Engineer: The target is human ferredoxin-fold anticodon-binding domain-containing protein 1 (FDXACB1): LYPPCYVHDVSFWIDQKKGFDELEFHTVARAVSQDTIISIQFLSRFQHPKTQQVSLCYRLTYQTCDKALTQQQVASMQSQFRKEIQQHLYVIPR

The starting nanobody, numbered sequentially along the chain, is: QVQLQESGGGLVQPGGSLRLSCAASGFTFSSYYMYWVRQAPEKGLEWVSTISSSGSTIYYKDSVKGRFTVSRDNAKNTLYLQMNSLKPEDAAQYYCARDTYTYTVEGSTRTATWTFDYRGQGTQVTVSS

Co-folded model of the target and the binder:
């Protein structure tokens, strides 16, 4: 049996005045997932043509070697991650 | 040349305490997030704690929360890990690390993977009954 692998995307508007700290973004992902996110892929940057707001999109891959993750566990981690980046990175989820 | 040197490890009984130190040189210490990681025999490196450049944001692995405290003194270029209520499962070689990520770029996308390229020689923590 192979452990399942879950992929979730996250998109958010950044606070251009404070900037976006990508190292902190990766740090929050590790802490919330307790090391179950094995890769983070930057997908895209979008700048809204009217408001000039910038959004970023990342892809998170969840997998462990020693325990099978459930869809519910991953969904809970993803939900908590979205809350934490809002608090620590001052982003607004899309 | 980046240098990190850990110290303060030793042998303790379960429930005991140790304070690890990491002396940094060769870079602007106050500008970098710092990490504690550990490695038990025949296991991979395990993240333990992260502290932001100013020390204002701190994260811990769940299994050490409430027992370990990370801190830094940017004037002395030193990172600390206070370990209380030590358990046998905490026994490991402990390393301090800077910049734990590398990026792989493929076209317009990039993928971050965890690395510990900038770390010291480590200090051994042994917990015996």
């Amino acid at each position: 049996l192979y452990p399942p692998c879950y992929v979730h995307d996250v998109s958010f508007w950044i606070d251009q005045k404070k900037g976006f700290d990508e190292l902190e973004f990766h740090t929050v992902a590790r802490a919330v997932s307790q090391d179950t996110i094995i890769s983070i892929q930057f997908l895209s940057r979008f700048q809204h043509p009217k408001t000039q707001q910038v959004s970023l999109c990342y892809r998170l891959t969840y997998q462990t070697c020693d325990k099978a993750l459930t869809q519910q566990q991953v969904a809970s981690m993803q939900s908590q991650f979205r809350k934490e980046i809002q608090q620590h990175l001052y982003v607004i989820p899309r | 040349q980046v240098q990190l040197q850990e110290s303060g490890g030793g042998l303790v009984q379960p429930g005991g305490s140790l304070r690890l130190s990491c002396a940094a040189s060769g870079f602007t210490f106050s500008s970098y997030y710092m990490y504690w990681v550990r490695q038990a025999p025949e296991k991979g490196l395990e993240w333990v704690s992260t502290i932001s450049s100013s020390g204002s944001t701190i994260y811990y692995k769940d299994s050490v929360k409430g027992r370990f405290t990370v801190s830094r003194d940017n004037a002395k270029n030193t990172l600390y890990l206070q370990m209380n209520s030590l358990k046998p499962e905490d026994a490991a070689q402990y390393y301090c690390a800077r910049d734990t990520y590398t990026y792989t770029v493929e076209g317009s996308t990039r993928t971050a993977t965890w690395t510990f390229d900038y770390r010291g020689q480590g200090t051994q923590v042994t917990v015996s009954s």

Analyst: All structures and binding effects here are model predictions, so experiments might show something different.

Engineer: Were the binder to carry Y103->H, T111->N and A112->I, how would it fare against the starting baseline?

Analyst: It is predicted to bind worse. All three mutations sit in CDR3, but neither design has a reliable placement on the target, so contacts cannot explain the drop. The starting design remains the baseline.

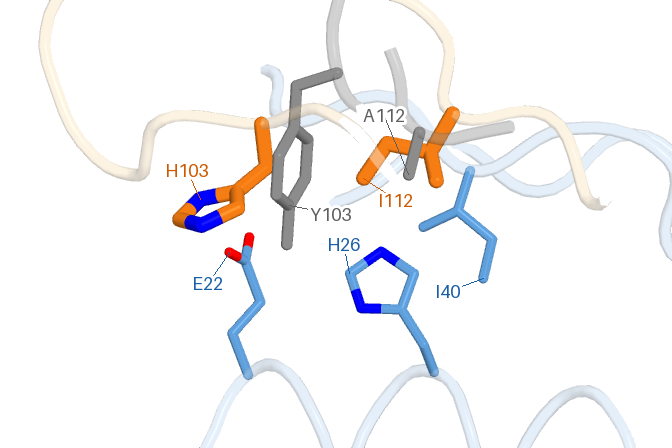
Binder mutations A112->I and Y103->H, with old side chains gray, new ones orange, and target E22, H26 and I40 blue. In every panel, a dashed line is a polar contact in that particular model; the text counts only contacts that most of the models share.

Engineer: Suppose Y33->A, S108->N and A112->V were introduced. What would happen to binding?

Analyst: It is expected to improve greatly, making this mutant the baseline. A defined pose emerges, with binder V112 resting against target H26 and pairing backbone to backbone with I40, in a target strand. Binder A33, in CDR1, only grazes target T27, as binder N108 does target F42. Valine suits strand pairing, and removing the bulky tyrosine may make room for the target helix, but neither effect is isolated.

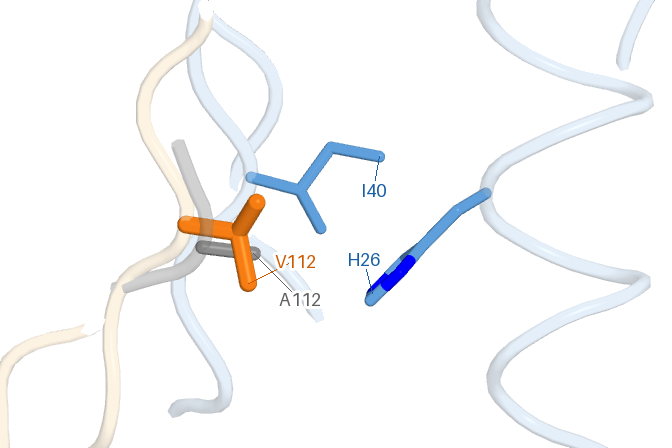
Binder mutation A112->V with target H26 and I40.

Engineer: Is the mutant with D99->A and T109->I worth synthesizing for tighter binding?

Analyst: No, it is predicted to bind far worse, and its pose becomes uncertain. In the baseline's CDR3, D99 forms a salt bridge with target R30, while T109 only brushes target Q41, F42 and L43. Losing the charge pair is the likelier cause, though isoleucine may contribute.

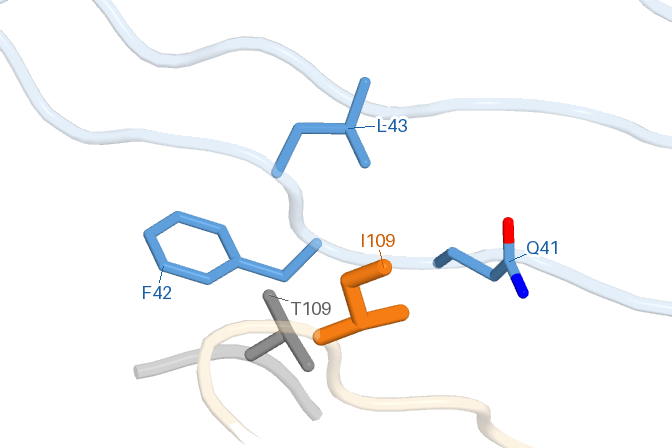
Binder mutation T109->I with target Q41, F42 and L43.

Engineer: True or false: S56->H with V112->Q would cost some binding.

Analyst: True, and the predicted loss is large. In CDR2, S56 hydrogen-bonds to target E24, whereas histidine reaches target Y90 and the H88 backbone instead. Binder Q112 keeps the strand pairing and hydrogen-bonds to target H26. However, binder D99 loses its salt bridge, and binder Y59 loses target V32 and H88. The new polar contacts seem a poor exchange.

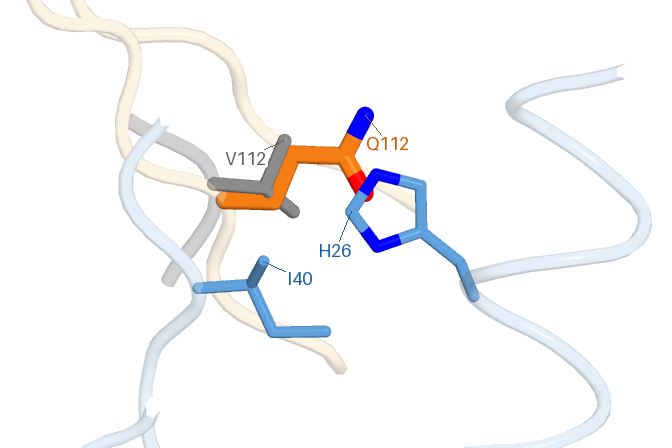
Binder mutation V112->Q with target H26 and I40.

Engineer: How do V105->Y and N108->S affect the thermodynamic favourability of binding?

Analyst: It rises sharply in the predictions, and this becomes the baseline. Neither CDR3 position explains that directly: 105 has no lasting target contact before or after, and 108 still just skims target F42. Elsewhere, binder Y103 settles against target H26, and binder V112 against target I40, so the loop may be better seated.

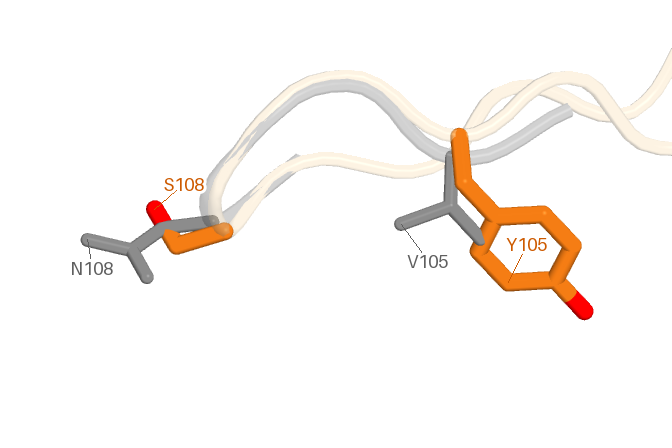
Binder mutations N108->S and V105->Y, with no target residue close enough to draw.

Engineer: Is combining Y103->I, S108->M, T109->V, R110->V and W114->L an upgrade?

Analyst: No, it is a large predicted downgrade, with no dependable pose. In the baseline, binder R110 makes a salt bridge with target E22, and binder W114 lies across target H26, R30 and the strand from I38 to I40. Valine has no charge, leucine lacks tryptophan's broad face, and the Y103 ring goes too. Any of these CDR3 losses could matter.

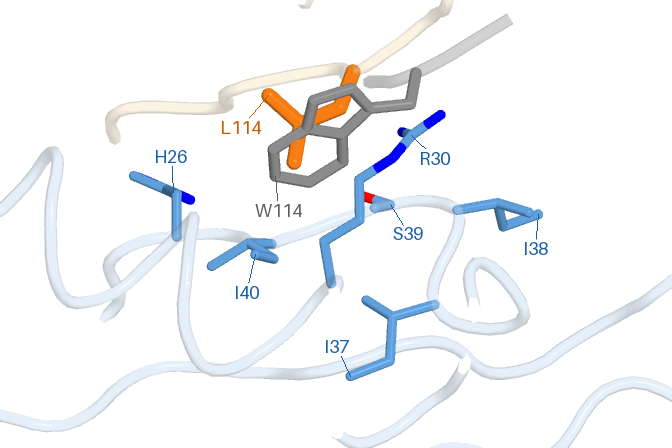
Binder mutation W114->L with target H26, R30 and I37 through I40.

Engineer: With T109->V, V112->A and T115->S, how would the binder fare against the baseline?

Analyst: Far worse, by prediction, and it cannot be placed reliably. Alanine trims the side chain that meets target H26 and I40, while binder T109 has only light contacts to lose and T115 no steady ones. Lost packing is plausible, but the cause is unresolved.

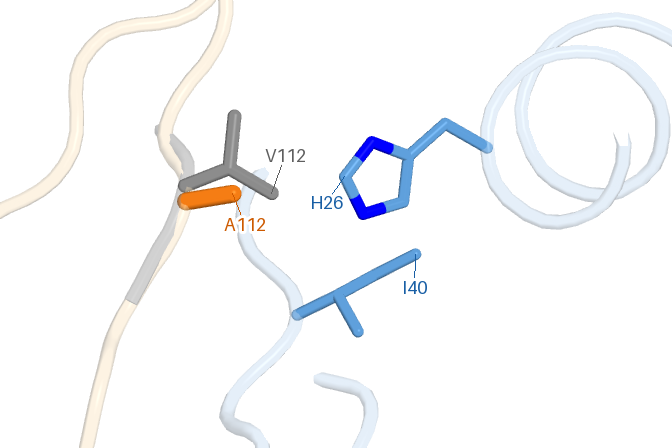
Binder mutation V112->A with target H26 and I40.

Engineer: Suppose T109->V and V112->A came with D117->Q instead. What would happen?

Analyst: Predicted binding changes little, so the baseline stays. Binder A112 loses the side-chain packing but keeps its backbone bond to target I40, and binder V109 leans on target L43. D117->Q, in CDR3, removes a negative charge near target D35, and framework W47 gains contact with target A31, Q34 and D35. These gains may offset the losses, which include binder S52's bond to target E24.

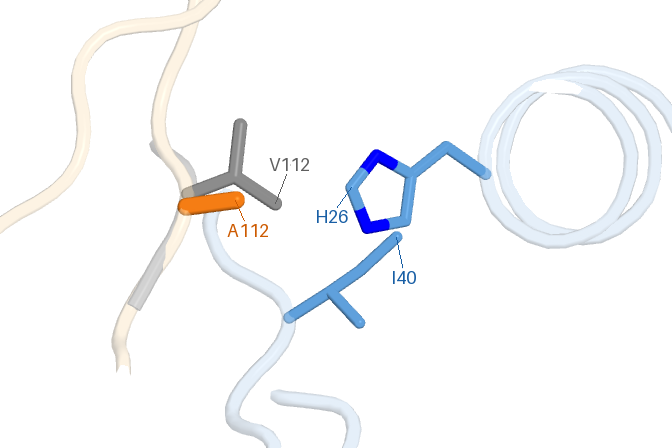
Binder mutation V112->A with target H26 and I40.

Engineer: Is a mutant with T109->V, V112->S and D117->Q worth making for tighter binding?

Analyst: No, its computed binding is far worse than the baseline's. It differs from the previous mutant only by serine for alanine at 112. The serine keeps the backbone bond to target I40 and adds a hydrogen bond to target H26. Perhaps that bond does not repay the cost of taking a hydroxyl out of water, which would also fit the polar glutamine here.

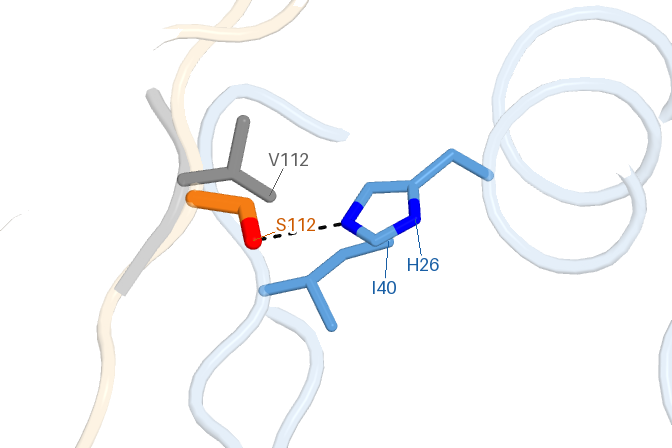
Binder mutation V112->S with target H26 and I40.

Engineer: True or false: S31->M, Y35->N, S108->I, T111->L and V112->S together would cost binding.

Analyst: True, a great deal in the predictions, and no clear pose remains. Binder S31 and Y35, in CDR1, and S108 make only glancing contacts in the baseline, while T111 rests on target Q41. Serine at 112 is again a suspect, but the other mutations may share the blame.

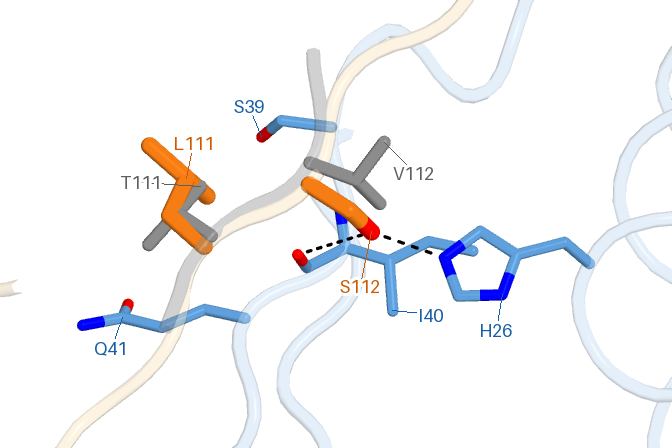
Binder mutations V112->S and T111->L with target H26, S39, I40 and Q41.

Engineer: How is the favourability of binding affected by S53->Y, T109->V, V112->A, T115->S and D117->Q?

Analyst: It is predicted to go up, and all five carry into the new baseline. In CDR2, S53 hardly reaches the target, whereas tyrosine covers target D21, L23 and E24 and hydrogen-bonds to D21. Binder A112 keeps the strand pairing, V109 meets target Q41, and Q117 removes the like charge near target D35. Binder Y103 and T111 also gain hydrogen bonds to target E22 and Q41, respectively. Y53 is a plausible driver, though no mutant isolates it.

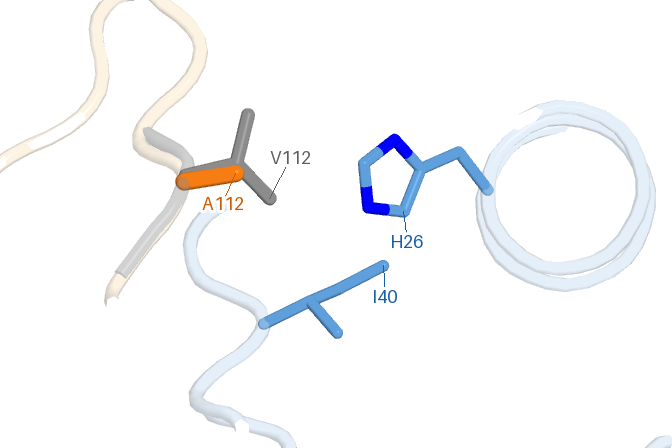
Binder mutation V112->A with target H26 and I40.

Engineer: Is T57->I an upgrade?

Analyst: No, more of a predicted sidegrade, so it is not kept. This CDR2 threonine hydrogen-bonds to target E24 and sits against H88. Isoleucine gives up that bond but nestles among target E24, V28 and H88, while binder Y59 loses its bond to H88. Added nonpolar contact seems to balance the polar losses.

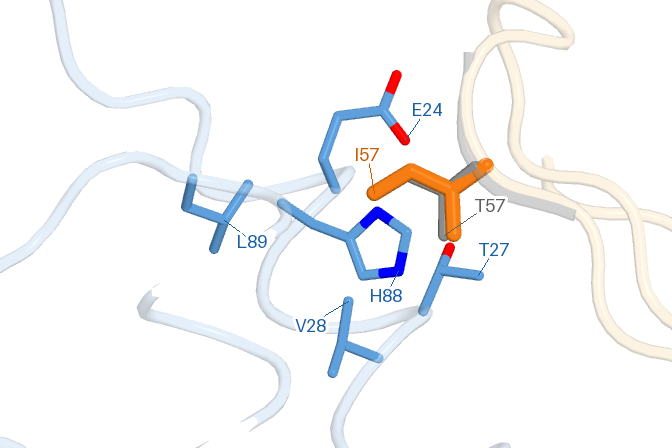
Binder mutation T57->I with target E24, T27, V28, H88 and L89.

Engineer: Were the binder to carry K61->A, T100->V and F116->Y, how would it compare?

Analyst: It is expected to be on par with the baseline, which stays. None of the original residues holds a steady target contact. Framework A61 now grazes target Q34; in CDR3, Y116 brushes target R30 and D35 and V100 stays clear. Binder Y35 gains a hydrogen bond to target R30, but binder S52 and Y53 lose theirs, apparently an even trade.

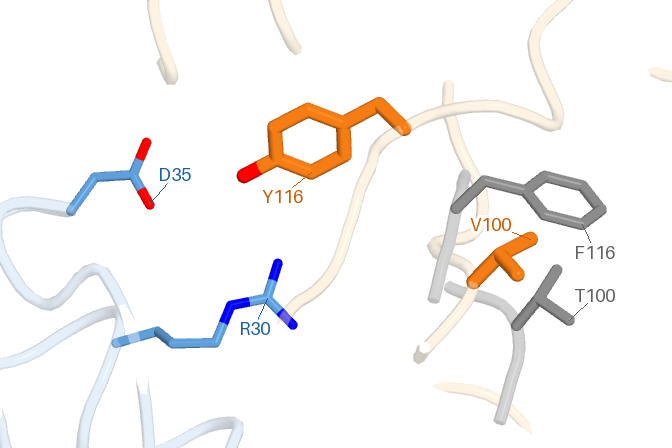
Binder mutations F116->Y and T100->V with target R30 and D35, the old binder laid onto the new pose.

Engineer: Suppose A112->Y were introduced. What would happen to binding?

Analyst: It is predicted to weaken, so alanine stays. Tyrosine keeps the backbone bond to target I40 and adds contact with H26. Yet binder Y103 loses its bond to target E22, and binder Y59 its packing against target V32 and E84. The large ring may nudge the binder out of position.

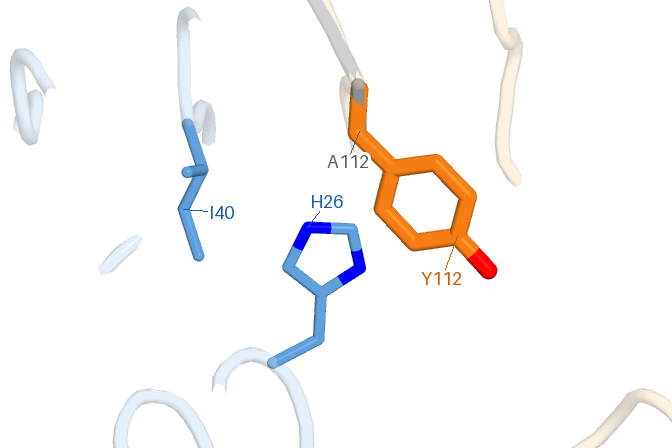
Binder mutation A112->Y with target H26 and I40.

Engineer: Which design is best overall?

Analyst: The current baseline, predicted to bind far better than the start. It carries Y33->A, S53->Y, V105->Y, T109->V, T115->S and D117->Q, with 108 and 112 back at their original residues: QVQLQESGGGLVQPGGSLRLSCAASGFTFSSYAMYWVRQAPEKGLEWVSTISYSGSTIYYKDSVKGRFTVSRDNAKNTLYLQMNSLKPEDAAQYYCARDTYTYTYEGSVRTATWSFQYRGQGTQVTVSS

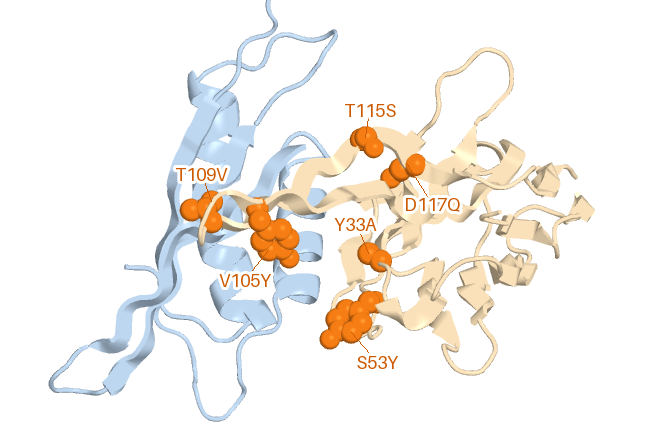
The final complex, with the target pale blue, the binder pale orange and side chains that differ from the start as orange spheres.

Engineer: What does this target want from a binder?

Analyst: The predictions favor a CDR3 that pairs along the target strand, with binder R110, A112 and W114 bonding through their backbones to target F42, I40 and I38. They favor keeping binder D99 and R110 opposite target R30 and E22, and aromatic rings at binder 103 and 114 against target H26. In CDR2, they favor small hydroxyl residues at 52, 54 and 56 around target E24, threonine or isoleucine at 57, and tyrosines at 53 and 59 against the target helices.

Binder position 112 does best small and nonpolar, as valine or alanine depending on the accompanying mutations. The predictions argue against polar or bulky residues there, and against combinations that remove the salt bridges or the tryptophan.